# Substitutions in a nanobody against methionine–tRNA ligase

The nanobody covers a patch of strands and loops on methionine–tRNA ligase, where hydrophobic side chains lie among polar and charged ones. The structures and binding effects described here, however plausible, are computed rather than measured.

Target sequence: MPEEASYKDFKKLDIRIGTIKICEKVEGSDKLYRLKVDCGEDELRQILSSLVDYYSAEELVGKVIPVIVNLKPAKIFGEMSYGMLLAAEIDDKCVLLTTDKPIENGAKIT

Starting binder: QVQLQESGGGLVQAGGSLRLSCAASGNTDSIYSMGWYRQAPGKEREFVAAIAWANMIMYADSVKGRFTISRDNAKNTVYLQMNSLKPEDTAVYYCASNEGEYWGQGTQVTVSS

A model of the two together, with the target as the first chain:
């Protein structure tokens, strides 16, 4: 069994609502998009994500999604990623989460 | 500190297959990617394949379609399945975490014609 998380562990994550503004395939990869996401910040947040098999770029632009914004930045295949999208996976399905009703970019998830 | 231990290298004829393993130990919570690099005598170390969080995968063009990287998170281990091996794949193969933050000692792969 994985170790149980405390409420303090959960609160370490800063999860915000963002809107995908730009979606481009990463050159040299069959699987990765480079996303620019409006999380209510002064500049768009660059995030790498493996969604090519599940979504077209057109489907992704404009999509409102939860973003973990306080992960340590990671250099992935030579490009910096400043967060992570949340998705549900089962078998060969990967589905993004979204908001039930409209809410502003930058809204905190608790 | 992270320690990486490669295994599975050896001598194989052209057209053959090998499977490399890299087991990570130590502060494995810090690892967001693991991958393989290789260095042939007299050449610079070059990227081969890597797998990062959320199964983000990349291969060098020279190995696409022949090599497959995979991961067993429960064992903190990544694998490189190398099929259709060629003499030019001969090299020491190094496991690396986080694109070079930590390195294994390397395992020799020799492909004879």
């Amino acid at each position: 069994m994985p170790e149980e998380a405390s409420y303090k562990d959960f609160k370490k994550l800063d999860i915000r609502i963002g809107t995908i503004k730009i979606c481009e395939k990463v050159e040299g990869s069959d699987k990765l998009y480079r996303l620019k996401v409006d999380c209510g910040e002064d500049e768009l947040r660059q995030i790498l994500s493996s969604l090519v098999d599940y979504y077209s770029a057109e489907e992704l632009v404009g999509k409102v999604i939860p973003v973990i914004v306080n992960l340590k930045p990671a250099k992935i295949f030579g490009e910096m990623s400043y967060g992570m999208l949340l998705a549900a996976e089962i078998d060969d399905k990967c589905v993004l989460l979204t908001t039930d009703k409209p809410i502003e970019n930058g809204a905190k998830i608790t | 500190q992270v320690q990486l231990q490669e295994s599975g290298g050896g001598l194989v004829q052209a057209g053959g297959s090998l499977r490399l393993s890299c087991a990570a130990s130590g502060n494995t919570d810090s690892i967001y990617s693991m991958g393989w690099y290789r260095q042939a005598p007299g050449k610079e170390r070059e990227f081969v394949a890597a797998i990062a969080w959320a199964n983000m995968i990349m291969y060098a063009d020279s190995v696409k379609g022949r090599f497959t990287i995979s991961r067993d998170n429960a064992k903190n281990t990544v694998y490189l399945q190398m099929n259709s091996l060629k003499p030019e794949d001969t090299a020491v193969y190094y496991c690396a975490s986080n694109e070079g933050e930590y390195w294994g000692q390397g395992t020799q792969v020799t492909v004879s014609s």

Numbering runs sequentially along each chain, not by an antibody scheme. Initially, the binder's CDR2 loop lies against target residues including L48, I76 and F77, while CDR1 touches target A74 and CDR3 reaches target I76 through G78. Each round is compared with the working design, the best so far, and only improvements carry forward.

## Round 1: N to F at position 55, I to F at 57, Y to P at 59

In CDR2, N55 grazes target S50, I57 grazes target F77, and Y59 has no steady contact. Together, the substitutions are predicted to disfavor binding. No reliable pose emerges, and the blame cannot be divided.

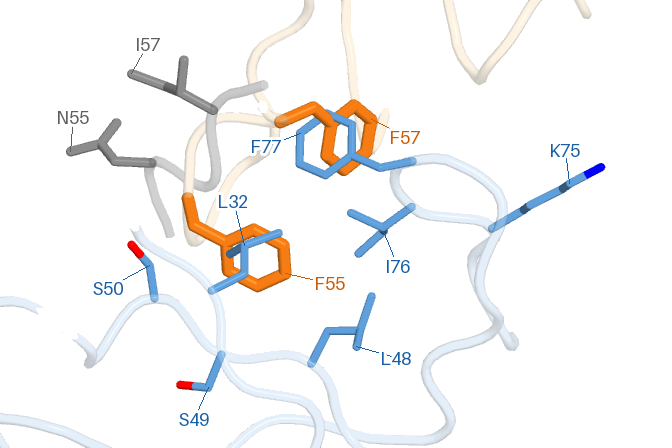
Phenylalanine substitutions at 55 and 57, overlaid on the earlier pose near target S50 and F77, with old side chains gray, new ones orange and target residues blue. In every panel, a dashed line is a polar contact in that particular model; only those that persist from model to model count as bonds in the text.

## Round 2: I to W at position 57

Only I57, which skims target F77, changes here. Introduced into this binder, tryptophan is a predicted setback. The binder's placement becomes uncertain, perhaps because the large ring fits these surroundings poorly.

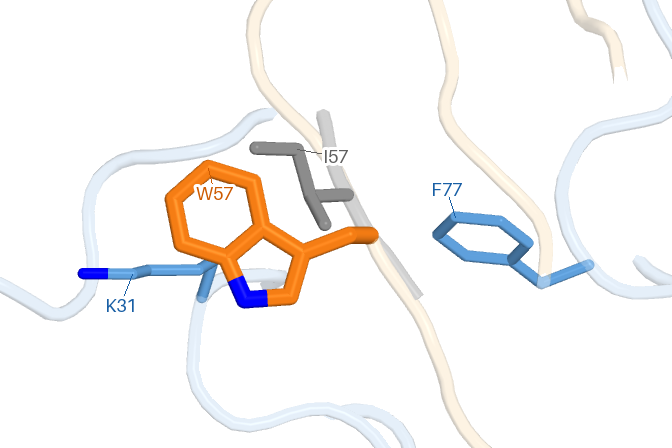
I to W at position 57, with target K31 and F77.

## Round 3: Y to T at position 32, N to R at 55, I to W at 57

Y32 in CDR1 rests on target A74, while N55 and I57 only brush the target. The combination improves predicted binding and becomes the working design.

The pose shifts. T32 touches target P73 and A74, R55 forms a salt bridge with target E89 and a backbone hydrogen bond with target S50, and W57 lies against target K31 and S50. Since tryptophan alone fares worse, its value probably depends on the accompanying substitutions.

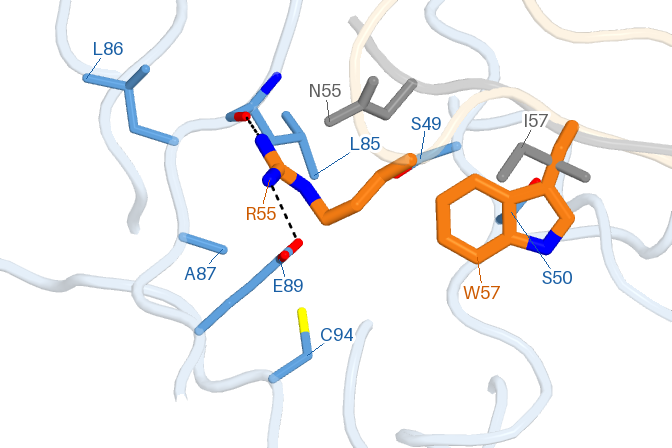
Arginine and tryptophan substitutions at 55 and 57 near target S50 and E89, with the old binder overlaid on the new pose.

## Round 4: W to L at position 57

W57 covers target K31 and S50. Leucine is expected to make the nanobody bind far worse. No dependable pose results, suggesting that this arrangement needs the broad ring.

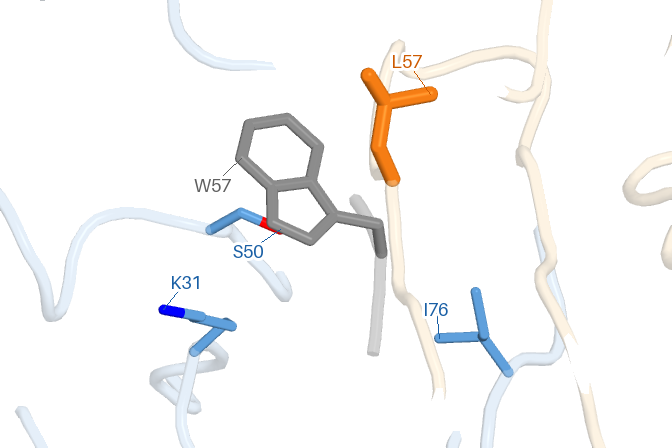
W to L at position 57, with target K31 and S50.

## Round 5: W to Y at position 53

In the shifted pose, W53 of CDR2 has no steady partner. In silico, tyrosine should raise affinity, and it is kept. Y53 nestles against target L71, A74 and M84 and hydrogen-bonds to the target backbone at K72 and A74. A smaller ring bearing a hydroxyl apparently suits both the nonpolar side chains and the polar backbone.

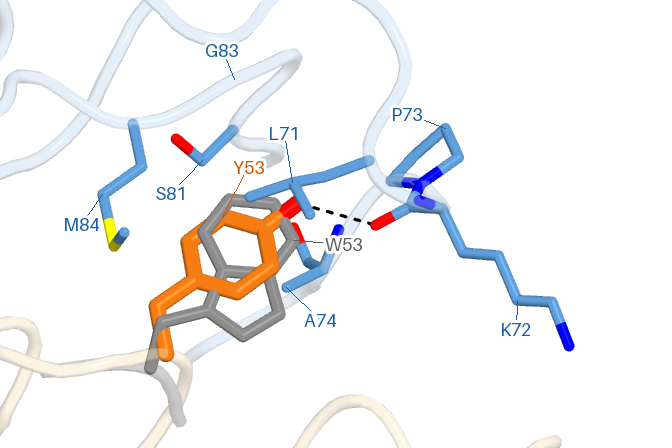
W to Y at position 53, with target L71, K72, A74 and M84.

## Round 6: A to N at position 54

A54 in CDR2 sits against target M84. Asparagine here is predicted to disfavor binding. The contact disappears, plausibly because a larger, polar amide is a poor partner for methionine.

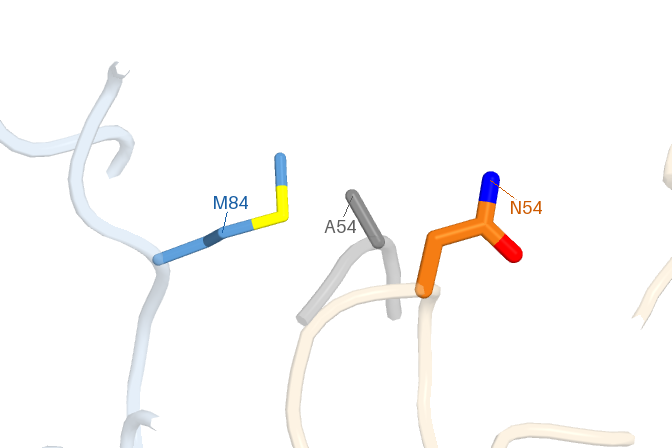
A to N at position 54, with target M84.

## Round 7: E to Q at position 99

E99 in CDR3 touches target K75 and I76 and hydrogen-bonds to the target backbone at F77 and G78. Glutamine is a computed setback for binding. The bond to G78 is lost, suggesting that a carboxylate accepts these backbone hydrogen bonds better than a neutral amide.

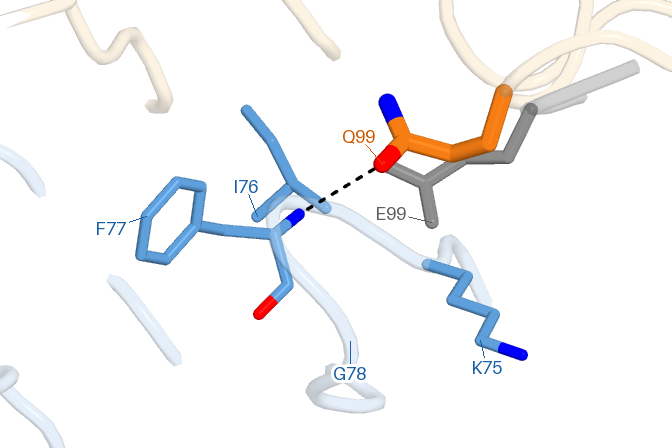
E to Q at position 99, with target K75 through G78.

## Round 8: D to G at position 29, A to Y at 54, R to Y at 55

The backbone of D29 in CDR1 hydrogen-bonds to target K72, A54 touches target M84, and R55 pairs with target E89. These substitutions greatly weaken predicted binding. No pose is trustworthy; a lost salt bridge and crowding by two rings are both possible causes.

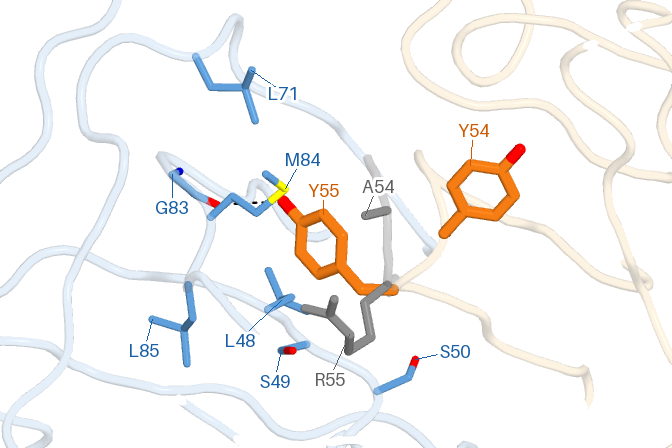
Tyrosine substitutions at 54 and 55, with target S50 and M84.

## Round 9: E to W at position 99

E99 holds the target backbone at F77 and G78. Tryptophan is expected to make the nanobody bind much worse. The binder has no convincing placement, probably because the bulky indole cannot replace the acid as a hydrogen-bond acceptor.

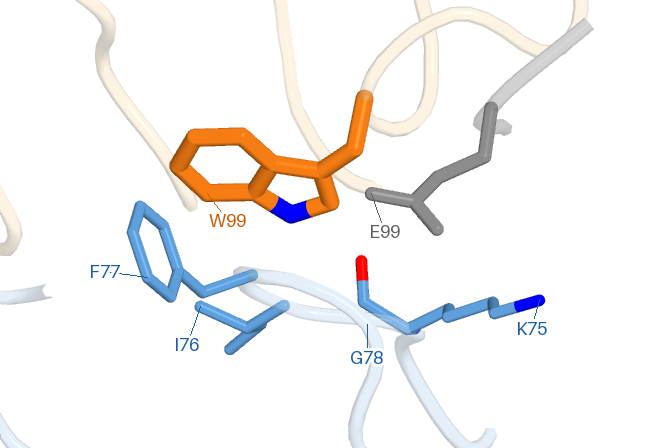
E to W at position 99, with target K75 through G78.

## Round 10: M to V at position 56

M56 in CDR2 contacts target L48, I76 and S81. In silico, valine should lower affinity. It keeps the first two contacts but loses S81, so methionine's reach seems to matter.

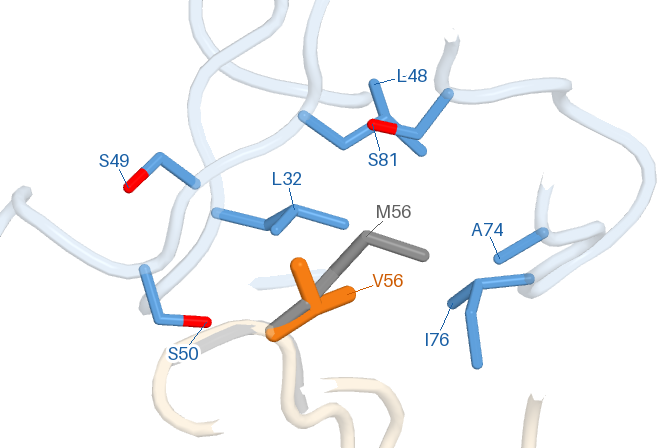
M to V at position 56, with target L48, I76 and S81.

## Round 11: Y to S at position 53

Y53 lies against target L71, A74 and M84. Serine is predicted to strongly disfavor binding. The pose becomes uncertain, and a hydroxyl without the ring is presumably too short and offers too little surface.

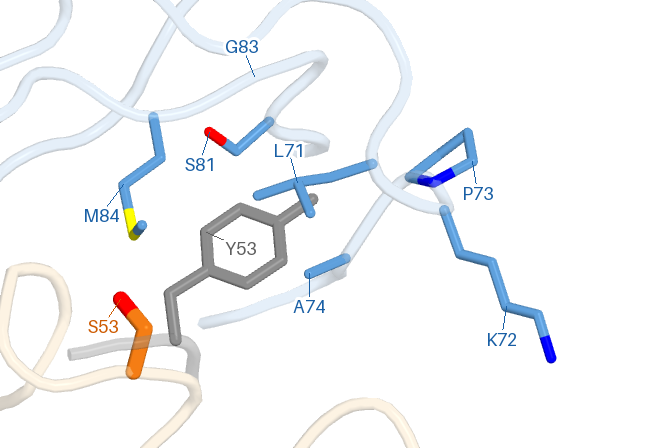
Y to S at position 53, with target L71, A74 and M84.

## Round 12: S to G at position 33

S33 in CDR1 hydrogen-bonds to the backbone of target K75. In this binder, glycine is a modelled setback. It makes no steady contact, which points to the missing hydroxyl as the cause.

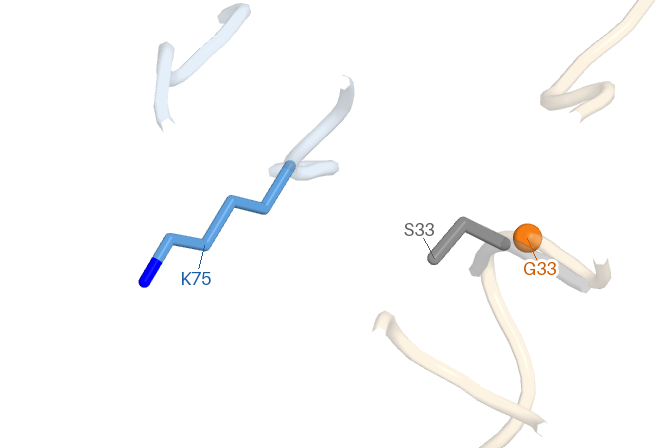
S to G at position 33, with target K75.

## Round 13: S to N at position 30, Y to F at 53, E to R at 99

S30 in CDR1 grazes target K72, while Y53 and E99 both hydrogen-bond to the target backbone. The combination sharply weakens predicted binding, leaving no reliable pose. Removing the tyrosine hydroxyl and reversing the acid's charge may both hurt, but neither is isolated.

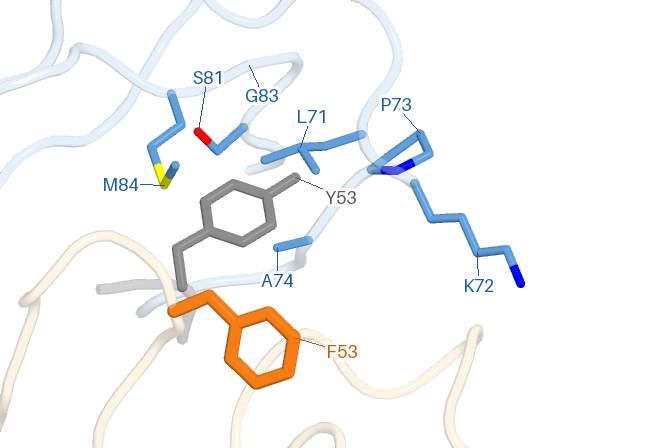
Y to F at position 53, with target K72 and A74.

## Round 14: E to D at position 99

E99 lies along target K75 and I76 and bonds to target F77 and G78. Aspartate is expected to make the nanobody bind better, and it joins the working design. The contacts are unchanged and do not explain the gain, though a shorter acid may lose less freedom on binding.

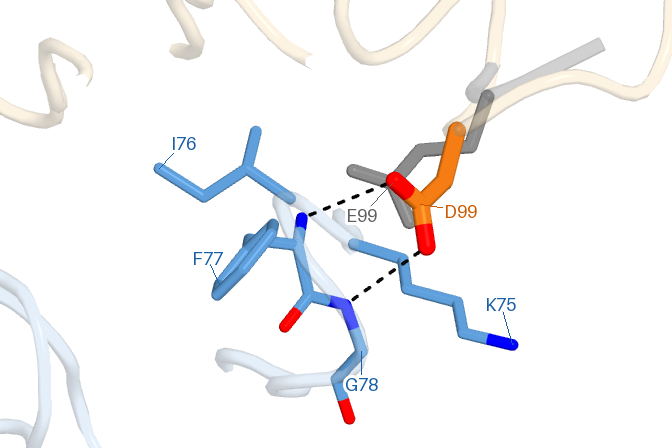
E to D at position 99, with target K75 through G78.

## Round 15: D to E at position 29, R to Y at 55, D to Y at 99

Binder D29, R55 and D99 make polar contacts with target K72, E89 and G78, respectively. In silico, these substitutions should lower affinity greatly. No credible pose remains, possibly because two charged anchors vanish at once.

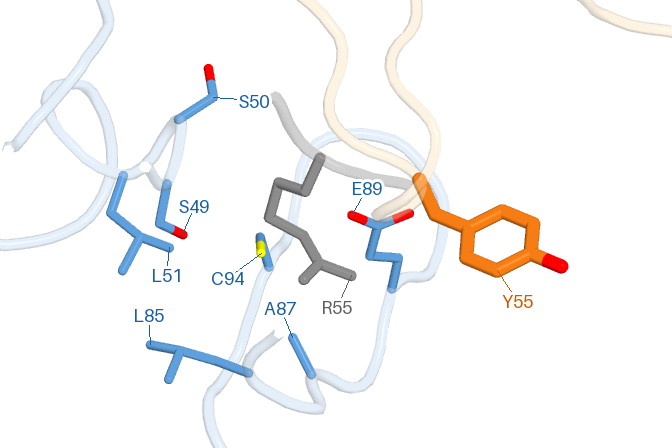
R to Y at position 55, with target S50 and E89.

## Round 16: I to M at position 51, M to A at 58, Y to R at 59

In CDR2, I51 brushes target I76, M58 contacts target G28, S29 and F77, and Y59 skims target G28. Together, the substitutions are predicted to favor binding, and all are kept.

M51 remains marginal, A58 meets target I76 and F77, and R59 forms a salt bridge and backbone hydrogen bond with target D30. Framework D61 also engages target G28, although Y53 loses some hydrogen bonds. The new grip on this target loop likely outweighs those losses, but no single substitution can take the credit.

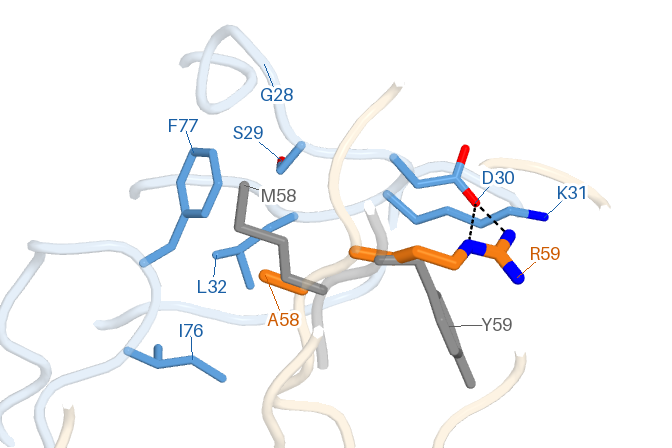
Alanine and arginine substitutions at 58 and 59, with target D30, I76 and F77.

## Round 17: S to R at position 33

S33 still bonds to the backbone of target K75. Arginine is a large predicted setback. It only grazes target K75 and I76, and binder R59 and D61 lose their backbone bonds to the target, suggesting that its bulk disturbs the wider fit.

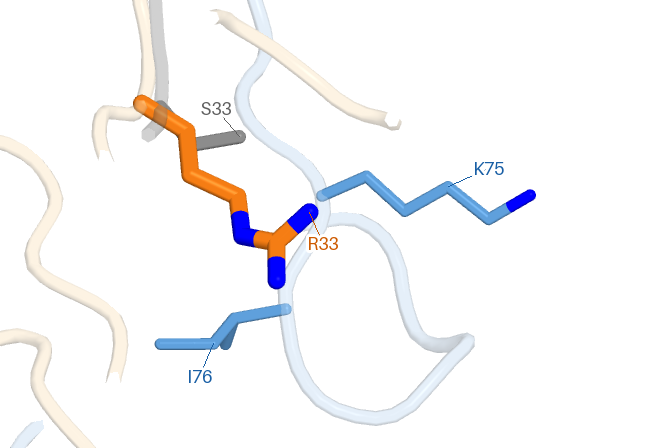
S to R at position 33, with target K75 and I76.

## Round 18: T to N at position 32, Y to D at 53, A to R at 58

T32 touches target K72 and A74, Y53 target L71 and A74, and A58 target I76 and F77. The substitutions severely weaken computed binding. The pose is unresolved; placing charges against two hydrophobic patches is a plausible cause.

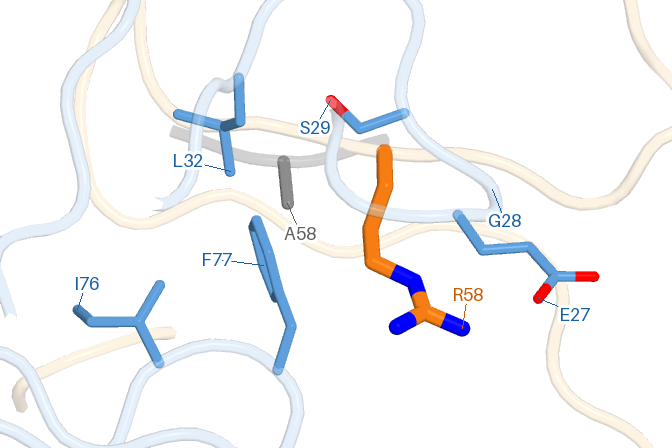
A to R at position 58, with target I76 and F77.

## Round 19: S to D at position 33

S33 offers its hydroxyl to the backbone of target K75. Aspartate is expected to make the nanobody bind far worse. It only brushes target K75 and I76, and framework K64 loses its salt bridge with target D30, although D99 gains one with target K75. Taken with glycine and arginine, this suggests that the position needs a small hydrogen-bond donor.

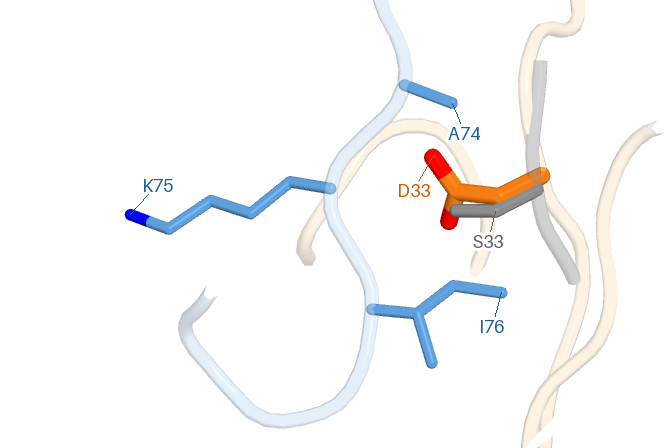
S to D at position 33, with target A74, K75 and I76.

## The final design

The working design from round 16 is the best overall, with a confidently modelled interface and far better predicted binding than the start. Its new residues are T32, M51, Y53, R55, W57, A58, R59 and D99.

Final binder: QVQLQESGGGLVQAGGSLRLSCAASGNTDSITSMGWYRQAPGKEREFVAAMAYARMWARADSVKGRFTISRDNAKNTVYLQMNSLKPEDTAVYYCASNDGEYWGQGTQVTVSS

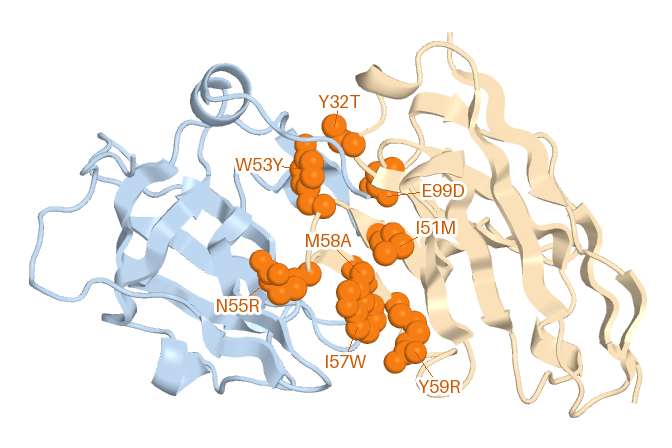
The final complex, with the target pale blue, the binder pale orange and side chains that differ from the start as orange spheres.

## What this target wants

The predictions favor an interface carried mainly by CDR2. Against the target's hydrophobic residues, they prefer tyrosine at binder position 53, a small nonpolar residue at 54 and the long methionine at 56. In the shifted pose, tryptophan at 57 covers target K31 and S50. Arginines at 55 and 59 complement target E89 and D30, though they, like T32 and A58, are supported only in combinations.

The flanking loops recognize the target's backbone, with serine favored at binder position 33 and an acid, preferably aspartate, at 99. The predictions argue against bulk, charge or a missing hydroxyl at 33, neutral replacements at 99, and trading the rings at 53 and 57 for smaller, nonaromatic side chains.